Side-chain replacements in a helical minibinder against Q9YDZ1

The binder covers a mostly helical surface of the protein with UniProt accession Q9YDZ1, where a nonpolar patch lies between a loop and a rim of charged side chains. All structures and binding changes described here are computed predictions, not laboratory measurements.

Target sequence: MVQGLPGEFEDYLYRVIASLYRYAERLVVVDYPSSPTRRSIDLIVSLPGSRVVLIKAIYDASLISKKEVEELSAVANSLGVSAVIIAERMGREDLLTGVVYDRYGVNMVNLETFENFVSGREEVYVTRYKDIYTVSISSEKLREKRLEKGLSLGHLAYMLKTSRKSIYEYERGVMSPSVEKAEKLVDILGEEILEPIDILTSPRKPVSKRDFDKPEEALVGEKLLELGFKVSHAKRTVVDLVAGRSGEEGVGSRIMIVVKRSREGRERMMSRIMKGVKMGSILSSSLYAVVNREEKSLIKDIDYTKTIVKDVREFINDVSRGRVEENEE

Starting binder, 95 residues: SPEELREAIERLYEAIRIVLEAWELEEQGRLEEAMEKYREAVRILEEVLKELEKVLPRIDSEEERKAVERVIEFLREAIELYLEFVEELEKQLGE

Folding the sequences together gives this model.
């Protein structure tokens, strides 16, 4: 029984899960912390083409603060994966199908838009930021099609009831047309000028999260940074640290770490470890539990083939010697 | 006081890097040098802690006061942790 999840939040999350189950190769539910407005990640999905996506799923996106979205963004950036927010509205405004919204540098879409995109049923062309809706246009194809039709910048501007400068800026990629103007452009030049948006891109403004809560985390995090990892501290998900480093073919290694939190009991820590193992499996990452030597007895029931238990000294020695990257010992 | 907090955080991370240096020395079997580095890190943290404790009563902003209090708590925990490393080395050296 899921304690602390309001019925409205639980219903929407289950709708998203049921929908995405049909398209995902793998899906992991991240249900920690128990409050949906306090956790940064609700789902991790693996889509065809080896695309791993971290998902925040909430009916009303106004209930998620900047802190949760920044953590989602930072974790995705450190692990070299995509992030998206799936929501039906933002405060009093419903999210429109076929529109990509921005929430602190992370793409936000409604469920129907996401389904249409991942199924290949429909492409997405429209972005909203604040009060402005714009359409994604290929600058190259816009210029090409205008020239094929024998139209000058001034003639096209006249037809759109806009300025020569606006047309010039569209062709340079400096500005995107409004929906109204884009409809006119398509009527004149054809749909080929439209450029689909890939909603599963990396976060645009990732924030490095080096605000560690504990000295053990700071030591581990700083050592991983010295070794060339991107590192993020997480406070609103099952793990405390995530780290990633690119290899020659894109993904070199991923590390996820649970550290015992202040006043955390054995059962809560074990719960986070077990949930972190599931998160690690879809990310092809082992989970480390970093505890002091006295605390090792607290977690004696774990499956050591899936979780690597170390104290801070042992962990730093392992990463310094490259043992984490081999992940075979 | 935001400048003072930023400077304190910079010194805190300097001490962490010194601890990592001590770790390297310890791995090389240079235990006395490692112990001196751990002690150096602790001295830095104690200095920063004293500085922040002097500043804390003069802070009017509740938000700034809470931020400084969080760093003070971190410093105390770090000092305790690094002193444990020193104690371990002292046992190993027979001192």
């Amino acid at each position: 029984m899921v304690q602390g999840l309001p019925g409205e939040f639980e219903d929407y999350l289950y709708r998203v899960i049921a929908s995405l189950y049909r398209y995902a190769e793998r899906l992991v539910v991240v249900d920690y912390p128990s409050s949906p407005t306090r956790r940064s990640i609700d789902l991790i999905v693996s889509l065809p083409g080896s695309r791993v996506v971290l998902i925040k799923a909430i009916y009303d996106a106004s209930l998620i603060s900047k802190k949760e979205v920044e953590e989602l963004s930072a974790v995705a950036n450190s692990l070299g994966v995509s992030a998206v927010i799936i929501a039906e509205r933002m405060g009093r405004e419903d999210l429109l199908t076929g529109v990509v919204y921005d929430r602190y540098g992370v793409n936000m879409v409604n469920l129907e838009t996401f389904e249409n995109f991942v199924s290949g049923r429909e492409e997405v062309y429209v972005t909203r930021y604040k009060d402005i809706y714009t359409v994604s246009i290929s600058s190259e194809k816009l210029r090409e099609k205008r020239l094929e039709k024998g139209l000058s910048l001034g003639h096209l501007a006249y037809m759109l009831k806009t300025s020569r400068k606006s047309i010039y800026e569209y062709e340079r990629g400096v500005m995107s047309p409004s929906v109204e103007k884009a409809e006119k452009l398509v009527d004149i030049l054809g749909e080929e000028i439209l450029e689909p948006i890939d909603i599963l891109t990396s976060p645009r403004k990732p924030v490095s999260k080096r605000d560690f809560d504990k000295p053990e985390e700071a030591l581990v995090g700083e050592k991983l940074l010295e070794l060339g990892f991107k590192v993020s501290h997480a406070k609103r998900t099952v793990v405390d640290l995530v780290a990633g480093r690119s290899g020659e073919e894109g993904v070199g290694s991923r590390i996820m770490i649970v550290v015992k939190r202040s006043r955390e009991g054995r059962e809560r820590m074990m719960s986070r470890i077990m949930k972190g193992v599931k998160m690690g499996s879809i990310l092809s990452s082992s989970l480390y539990a970093v505890v002091n030597r006295e605390e090792k007895s607290l977690i004696k029931d774990i499956d050591y083939t899936k979780t690597i238990v170390k104290d801070v000294r042992e962990f730093i020695n392992d990463v310094s010697r490259g043992r984490v990257e081999e992940n075979e010992e | 006081s935001p400048e003072e907090l930023r400077e304190a955080i910079e010194r805190l991370y300097e001490a962490i890097r010194i601890v990592l240096e001590a770790w390297e020395l310890e791995e090389q079997g240079r235990l006395e040098e490692a112990m001196e580095k751990y002690r150096e890190a602790v001295r830095i943290l104690e200095e920063v802690l004293k500085e922040l404790e002097k500043v804390l009563p003069r802070i009017d902003s509740e938000e700034e006061r809470k931020a400084v209090e969080r760093v003070i708590e971190f410093l105390r925990e770090a000092i305790e942790l690094y002193l444990e490393f020193v104690e371990e080395l002292e046992k190993q050296l027979g001192e």

Residues belong to the binder unless marked as the target's. At the start, I16, V19 and L20 of helix 1 gather around target L219, while F74, A78 and L81 of helix 3 cover target P215. Each variant is made from, and compared with, the best design so far, called the incumbent.

The L12I/A67W variant is predicted to form a tighter complex than the starting design, and becomes the incumbent. In helix 1, I12 reaches target F212 where leucine had no stable contact, and I9 joins it. W67 in helix 3 only grazes target D211. Better burial of the target's phenyl ring may explain the gain, though neither replacement is tested alone.

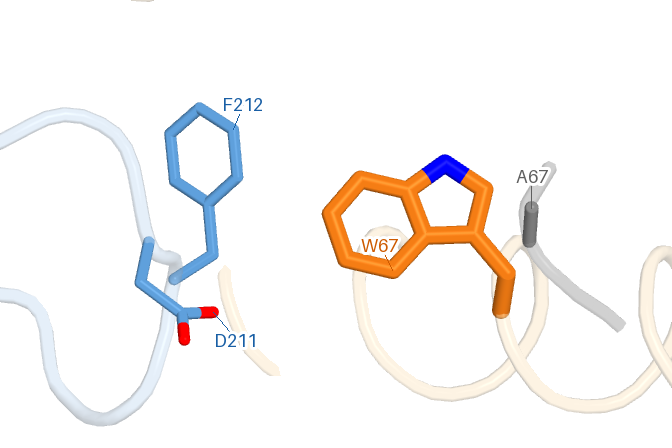
A67W beside target D211 and F212, with the old side chain gray, the new one orange and target residues blue. The close-ups each come from a single predicted structure, whose polar contacts are dashed; the description keeps to bonds found in a majority of the models.

In the Y13W/W23D variant, the modelled interaction is greatly weakened. In the incumbent's helix 1, Y13 lies against target R210, F212 and E222, and W23 against target R313, I316 and N317. The variant cannot be placed reliably, so crowding at position 13 and a charge beside nonpolar target I316 are only possible causes.

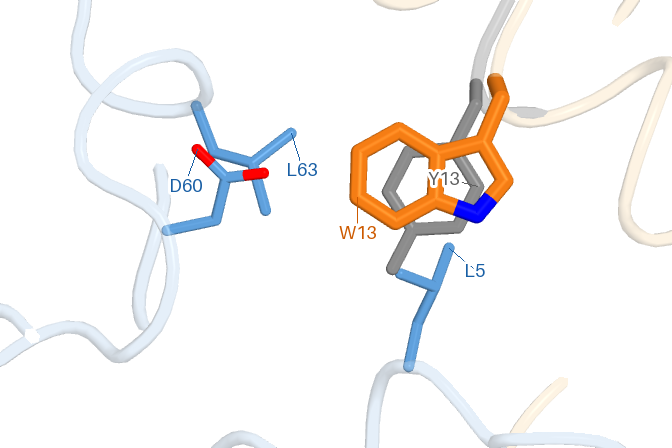
Y13W, shown with target L5, D60 and L63.

If the binder is given Y38K and E84Y, it is expected to bind far worse. Y38 in helix 2 only brushes target R313, E84 in helix 3 has no stable target partner, and the variant finds no dependable binding position. The contacts do not explain the loss, although removing tyrosine might disturb the binder's own packing.

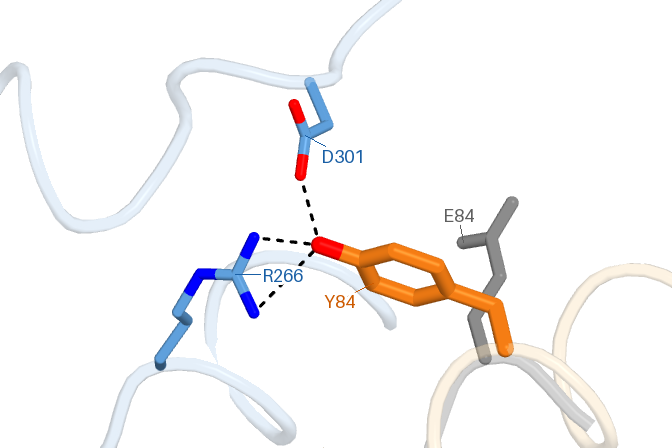
E84Y, shown with target R266 and D301.

Predicted binding after W23Y and W67Y is stronger, and both are carried forward. Y23 keeps the packing against target R313 and I316, suggesting that a smaller ring suffices. Y67 goes beyond tryptophan's glancing contact, resting on target K209 and hydrogen bonding to the backbone of target R210. Either replacement could supply the gain.

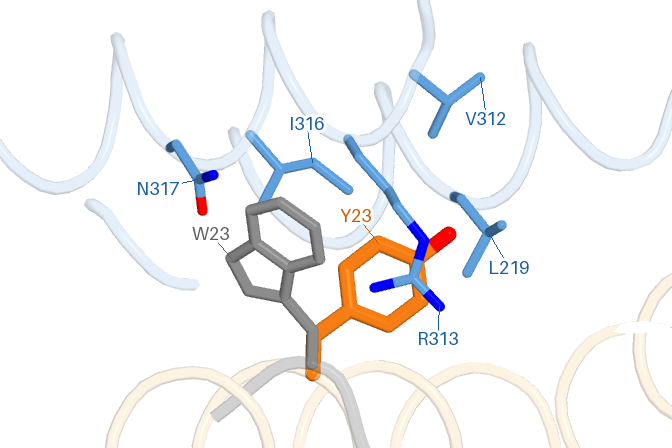
W23Y, shown with target L219, V312, R313, I316 and N317.

Variant Y13I is modelled as a severely compromised binder. Tyrosine packs against target R210 and F212 and hydrogen bonds to the former. With isoleucine the binder sits differently, and position 13 meets target I17 and A18. This lone replacement suggests that the target loop needs tyrosine's flat ring, its hydroxyl or both, beyond simple hydrophobicity.

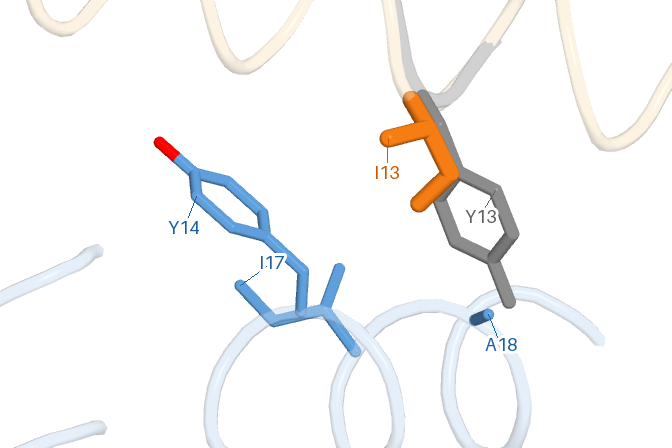
Y13I, shown with target Y14, I17 and A18.

The Y67A/F85W complex is predicted to be tighter, and this variant becomes the incumbent. A67 gives up the contacts with target K209 and R210, which therefore seem dispensable. In helix 3, F85 only skimmed target R313, whereas the larger W85 lies against both target L219 and R313. That packing may contribute, as may a new hydrogen bond from Y23 to target N317.

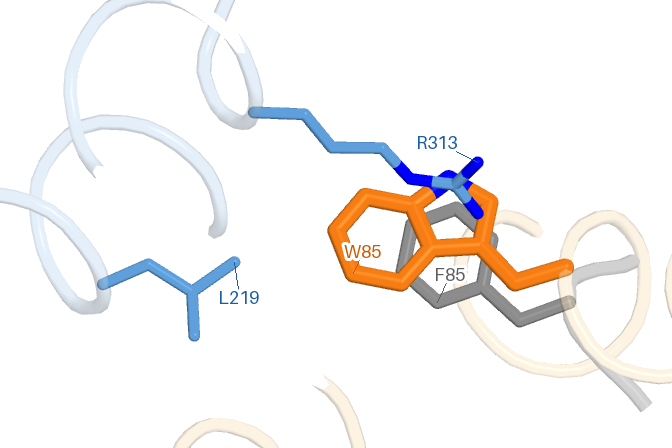
F85W, shown with target L219 and R313.

In the Y13D/R17E variant, the computed interaction is much weaker. D13 forms a salt bridge with target R210 but loses tyrosine's packing against target F212 and E222. One turn along helix 1, R17E turns a salt bridge with target E222 into a meeting of like charges. The new ion pair apparently cannot offset the lost packing and added repulsion.

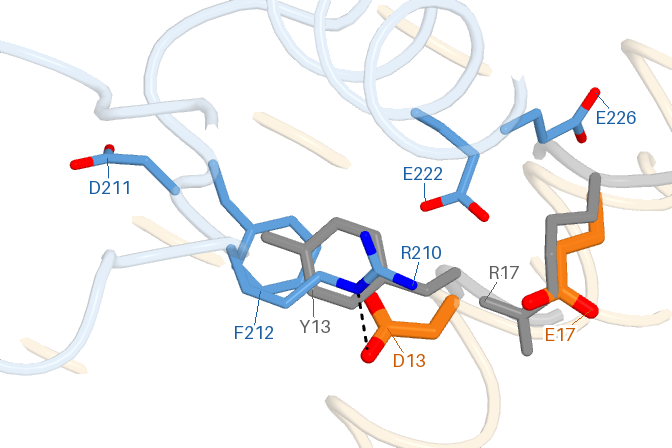
Y13D and R17E, shown with target R210, D211, F212, E222 and E226.

Given Y23W, W85F and E88M, the binder is expected to bind about as well as before, so the incumbent stays. W23 still covers target R313 and I316 but lacks the hydrogen bond to target N317, while F85 adds target V312 to its neighbours. In helix 3, M88 exchanges a salt bridge with target R313 for packing. These changes may be individually small or may cancel.

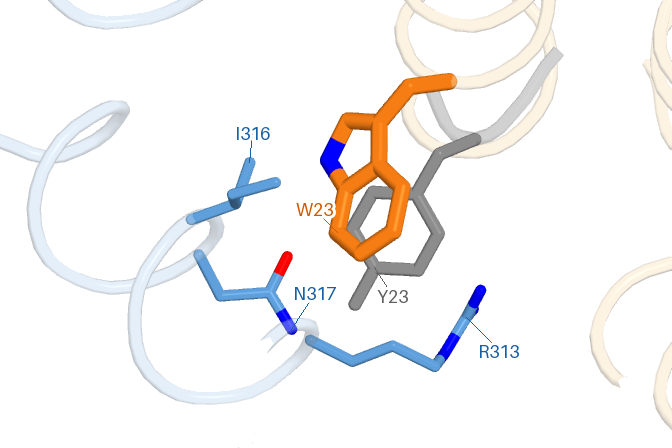
Y23W, shown with target R313, I316 and N317.

Modelled binding after Y23F, V71I and W85Y is slightly stronger, and all three are kept. F23 gives up the hydrogen bond to target N317 and extends to target L219 and V312, nonpolar partners that suit a phenyl ring. Y85 retains target R313 but leaves target L219, and position 71 in helix 3 makes no stable target contact before or after. The small gain cannot be assigned to one replacement.

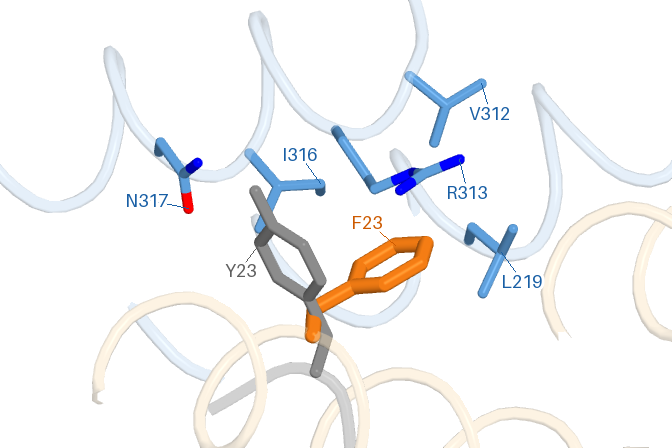
Y23F, shown with target L219, V312, R313, I316 and N317.

Variant R17K/E27A/A78V is predicted to be a poorer binder. K17 touches target E222 without arginine's salt bridge. In helix 1, A27 loses glutamate's hydrogen bond to target N317 and its salt bridge with target R321. V78 meets target P215, as alanine did. The lost polar contacts are a plausible cause, though valine's bulk and lower helix preference may also count.

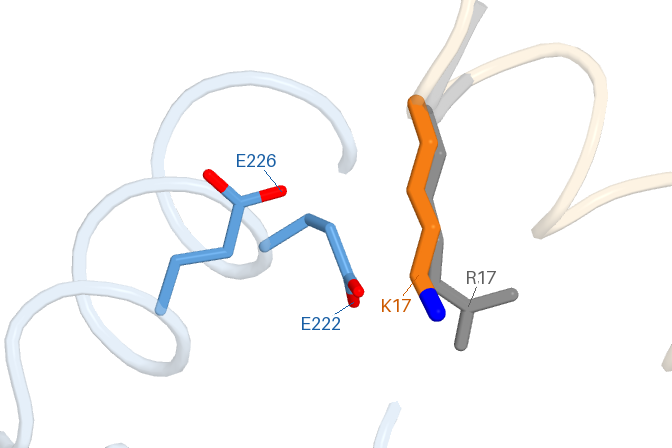
R17K, shown with target E222 and E226.

The F23D/E27Q/F74V complex is computed to be far looser than the incumbent's. The replacements remove the ring lying on target L219, V312, R313 and I316, the charge paired with target R321, and the helix 3 ring covering target F212, K214, P215 and A218. No trustworthy arrangement emerges, plausibly because aromatic packing is lost at both ends of the site.

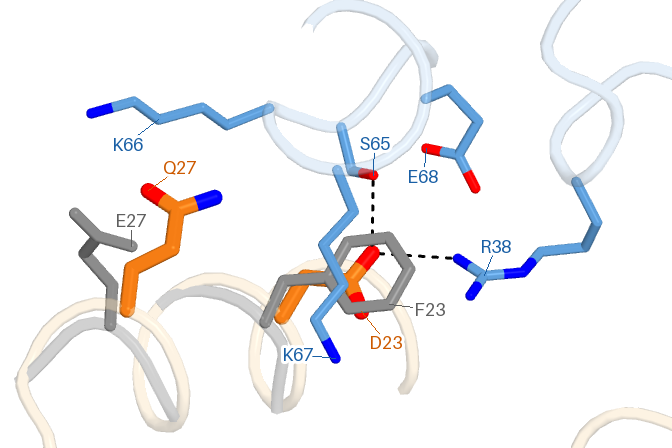
F23D and E27Q, shown with target R38, S65, K66, K67 and E68.

In the L20I/Y85F variant, the predicted interaction is essentially preserved, and the incumbent stands. I20 keeps target E222 and K223 but loses leucine's reach to target L219 and I316, while the ring at 85 shifts from target R313 to target V312. New hydrogen bonds from Y13 to the backbone of target R210 and D211 may compensate for the thinner packing.

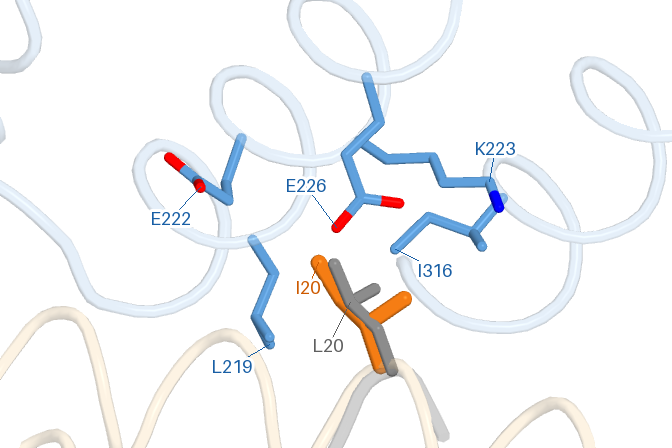
L20I, shown with target L219, E222, K223, E226 and I316.

With K66E and I71V, the binder is expected to bind much as before, and neither is kept. Position 66 in helix 3 has no lasting target contact with either charge, which may explain why reversal is tolerated. V71 picks up target F212 without evident benefit.

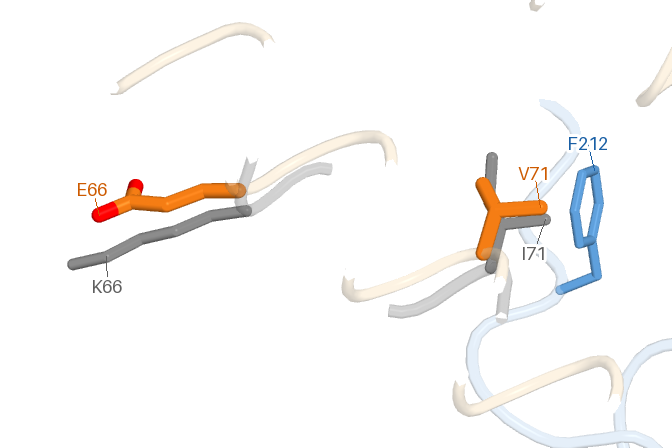
I71V and K66E, shown with target F212.

Computed binding after E10R, I71L and Y85F is stronger, making this variant the incumbent. F85 leaves target R313 for target L219 and V312, a sensible setting for a ring without a hydroxyl. Neither position 10, in helix 1, nor position 71 steadily touches the target before or after. Because Y85F brought no net gain alongside L20I, its value may depend on its neighbours, or R10 may act indirectly.

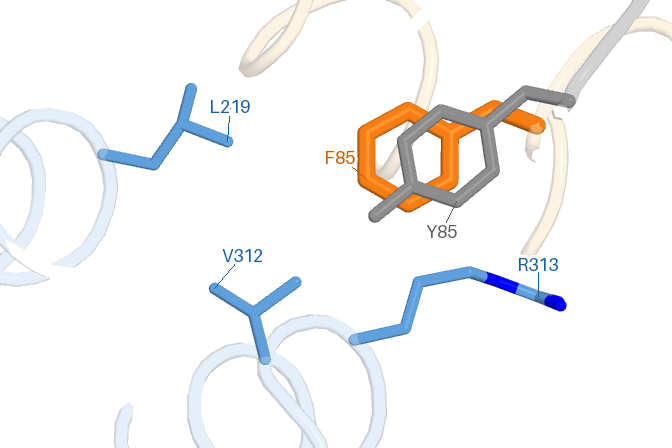
Y85F, shown with target L219, V312 and R313.

Variant L71V is modelled as roughly equivalent to the incumbent, which is retained. Neither side chain engages the target, although elsewhere E24 switches its salt bridge from target K223 to target R321. Leucine at 71 is thus unlikely to account for the preceding gain.

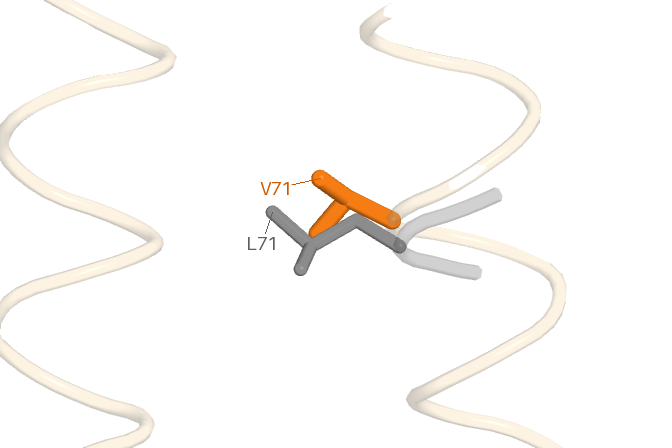
L71V, with no target residue near enough to be drawn.

The best design overall is the E10R/I71L/Y85F variant, whose interface is confidently modelled and whose predicted binding is far stronger than at the start. Its net replacements are E10R, L12I, W23F and V71L, since positions 67 and 85 have returned to their original residues.

Final binder: SPEELREAIRRIYEAIRIVLEAFELEEQGRLEEAMEKYREAVRILEEVLKELEKVLPRIDSEEERKAVERLIEFLREAIELYLEFVEELEKQLGE

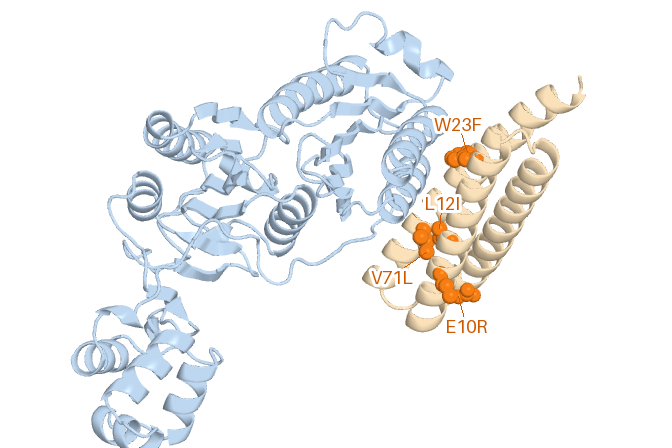
The final complex, with the target pale blue, the binder pale orange and side chains that differ from the start as orange spheres.

The predictions favor a nonpolar centre flanked by aromatic rings. I16, V19, L20, Y82 and F85 surround target L219, while F74, A78 and L81 cover target P215. Tyrosine at 13, against target R210, F212 and E222, is the best-supported single preference. Positions 23 and 85 accept phenylalanine, tyrosine or tryptophan, with phenylalanine at both in the best design. At the rim, E24, E26 and E88 pair with target K223, R313 and R293, respectively, and E27 hydrogen bonds to target N317. Positions 66, 67 and 71 are tolerant.

The predictions argue against replacing Y13. On the less direct evidence of combined replacements, they also disfavor aspartate at 23, shrinking F74, giving up R17 or E27, and pairing Y38K with E84Y.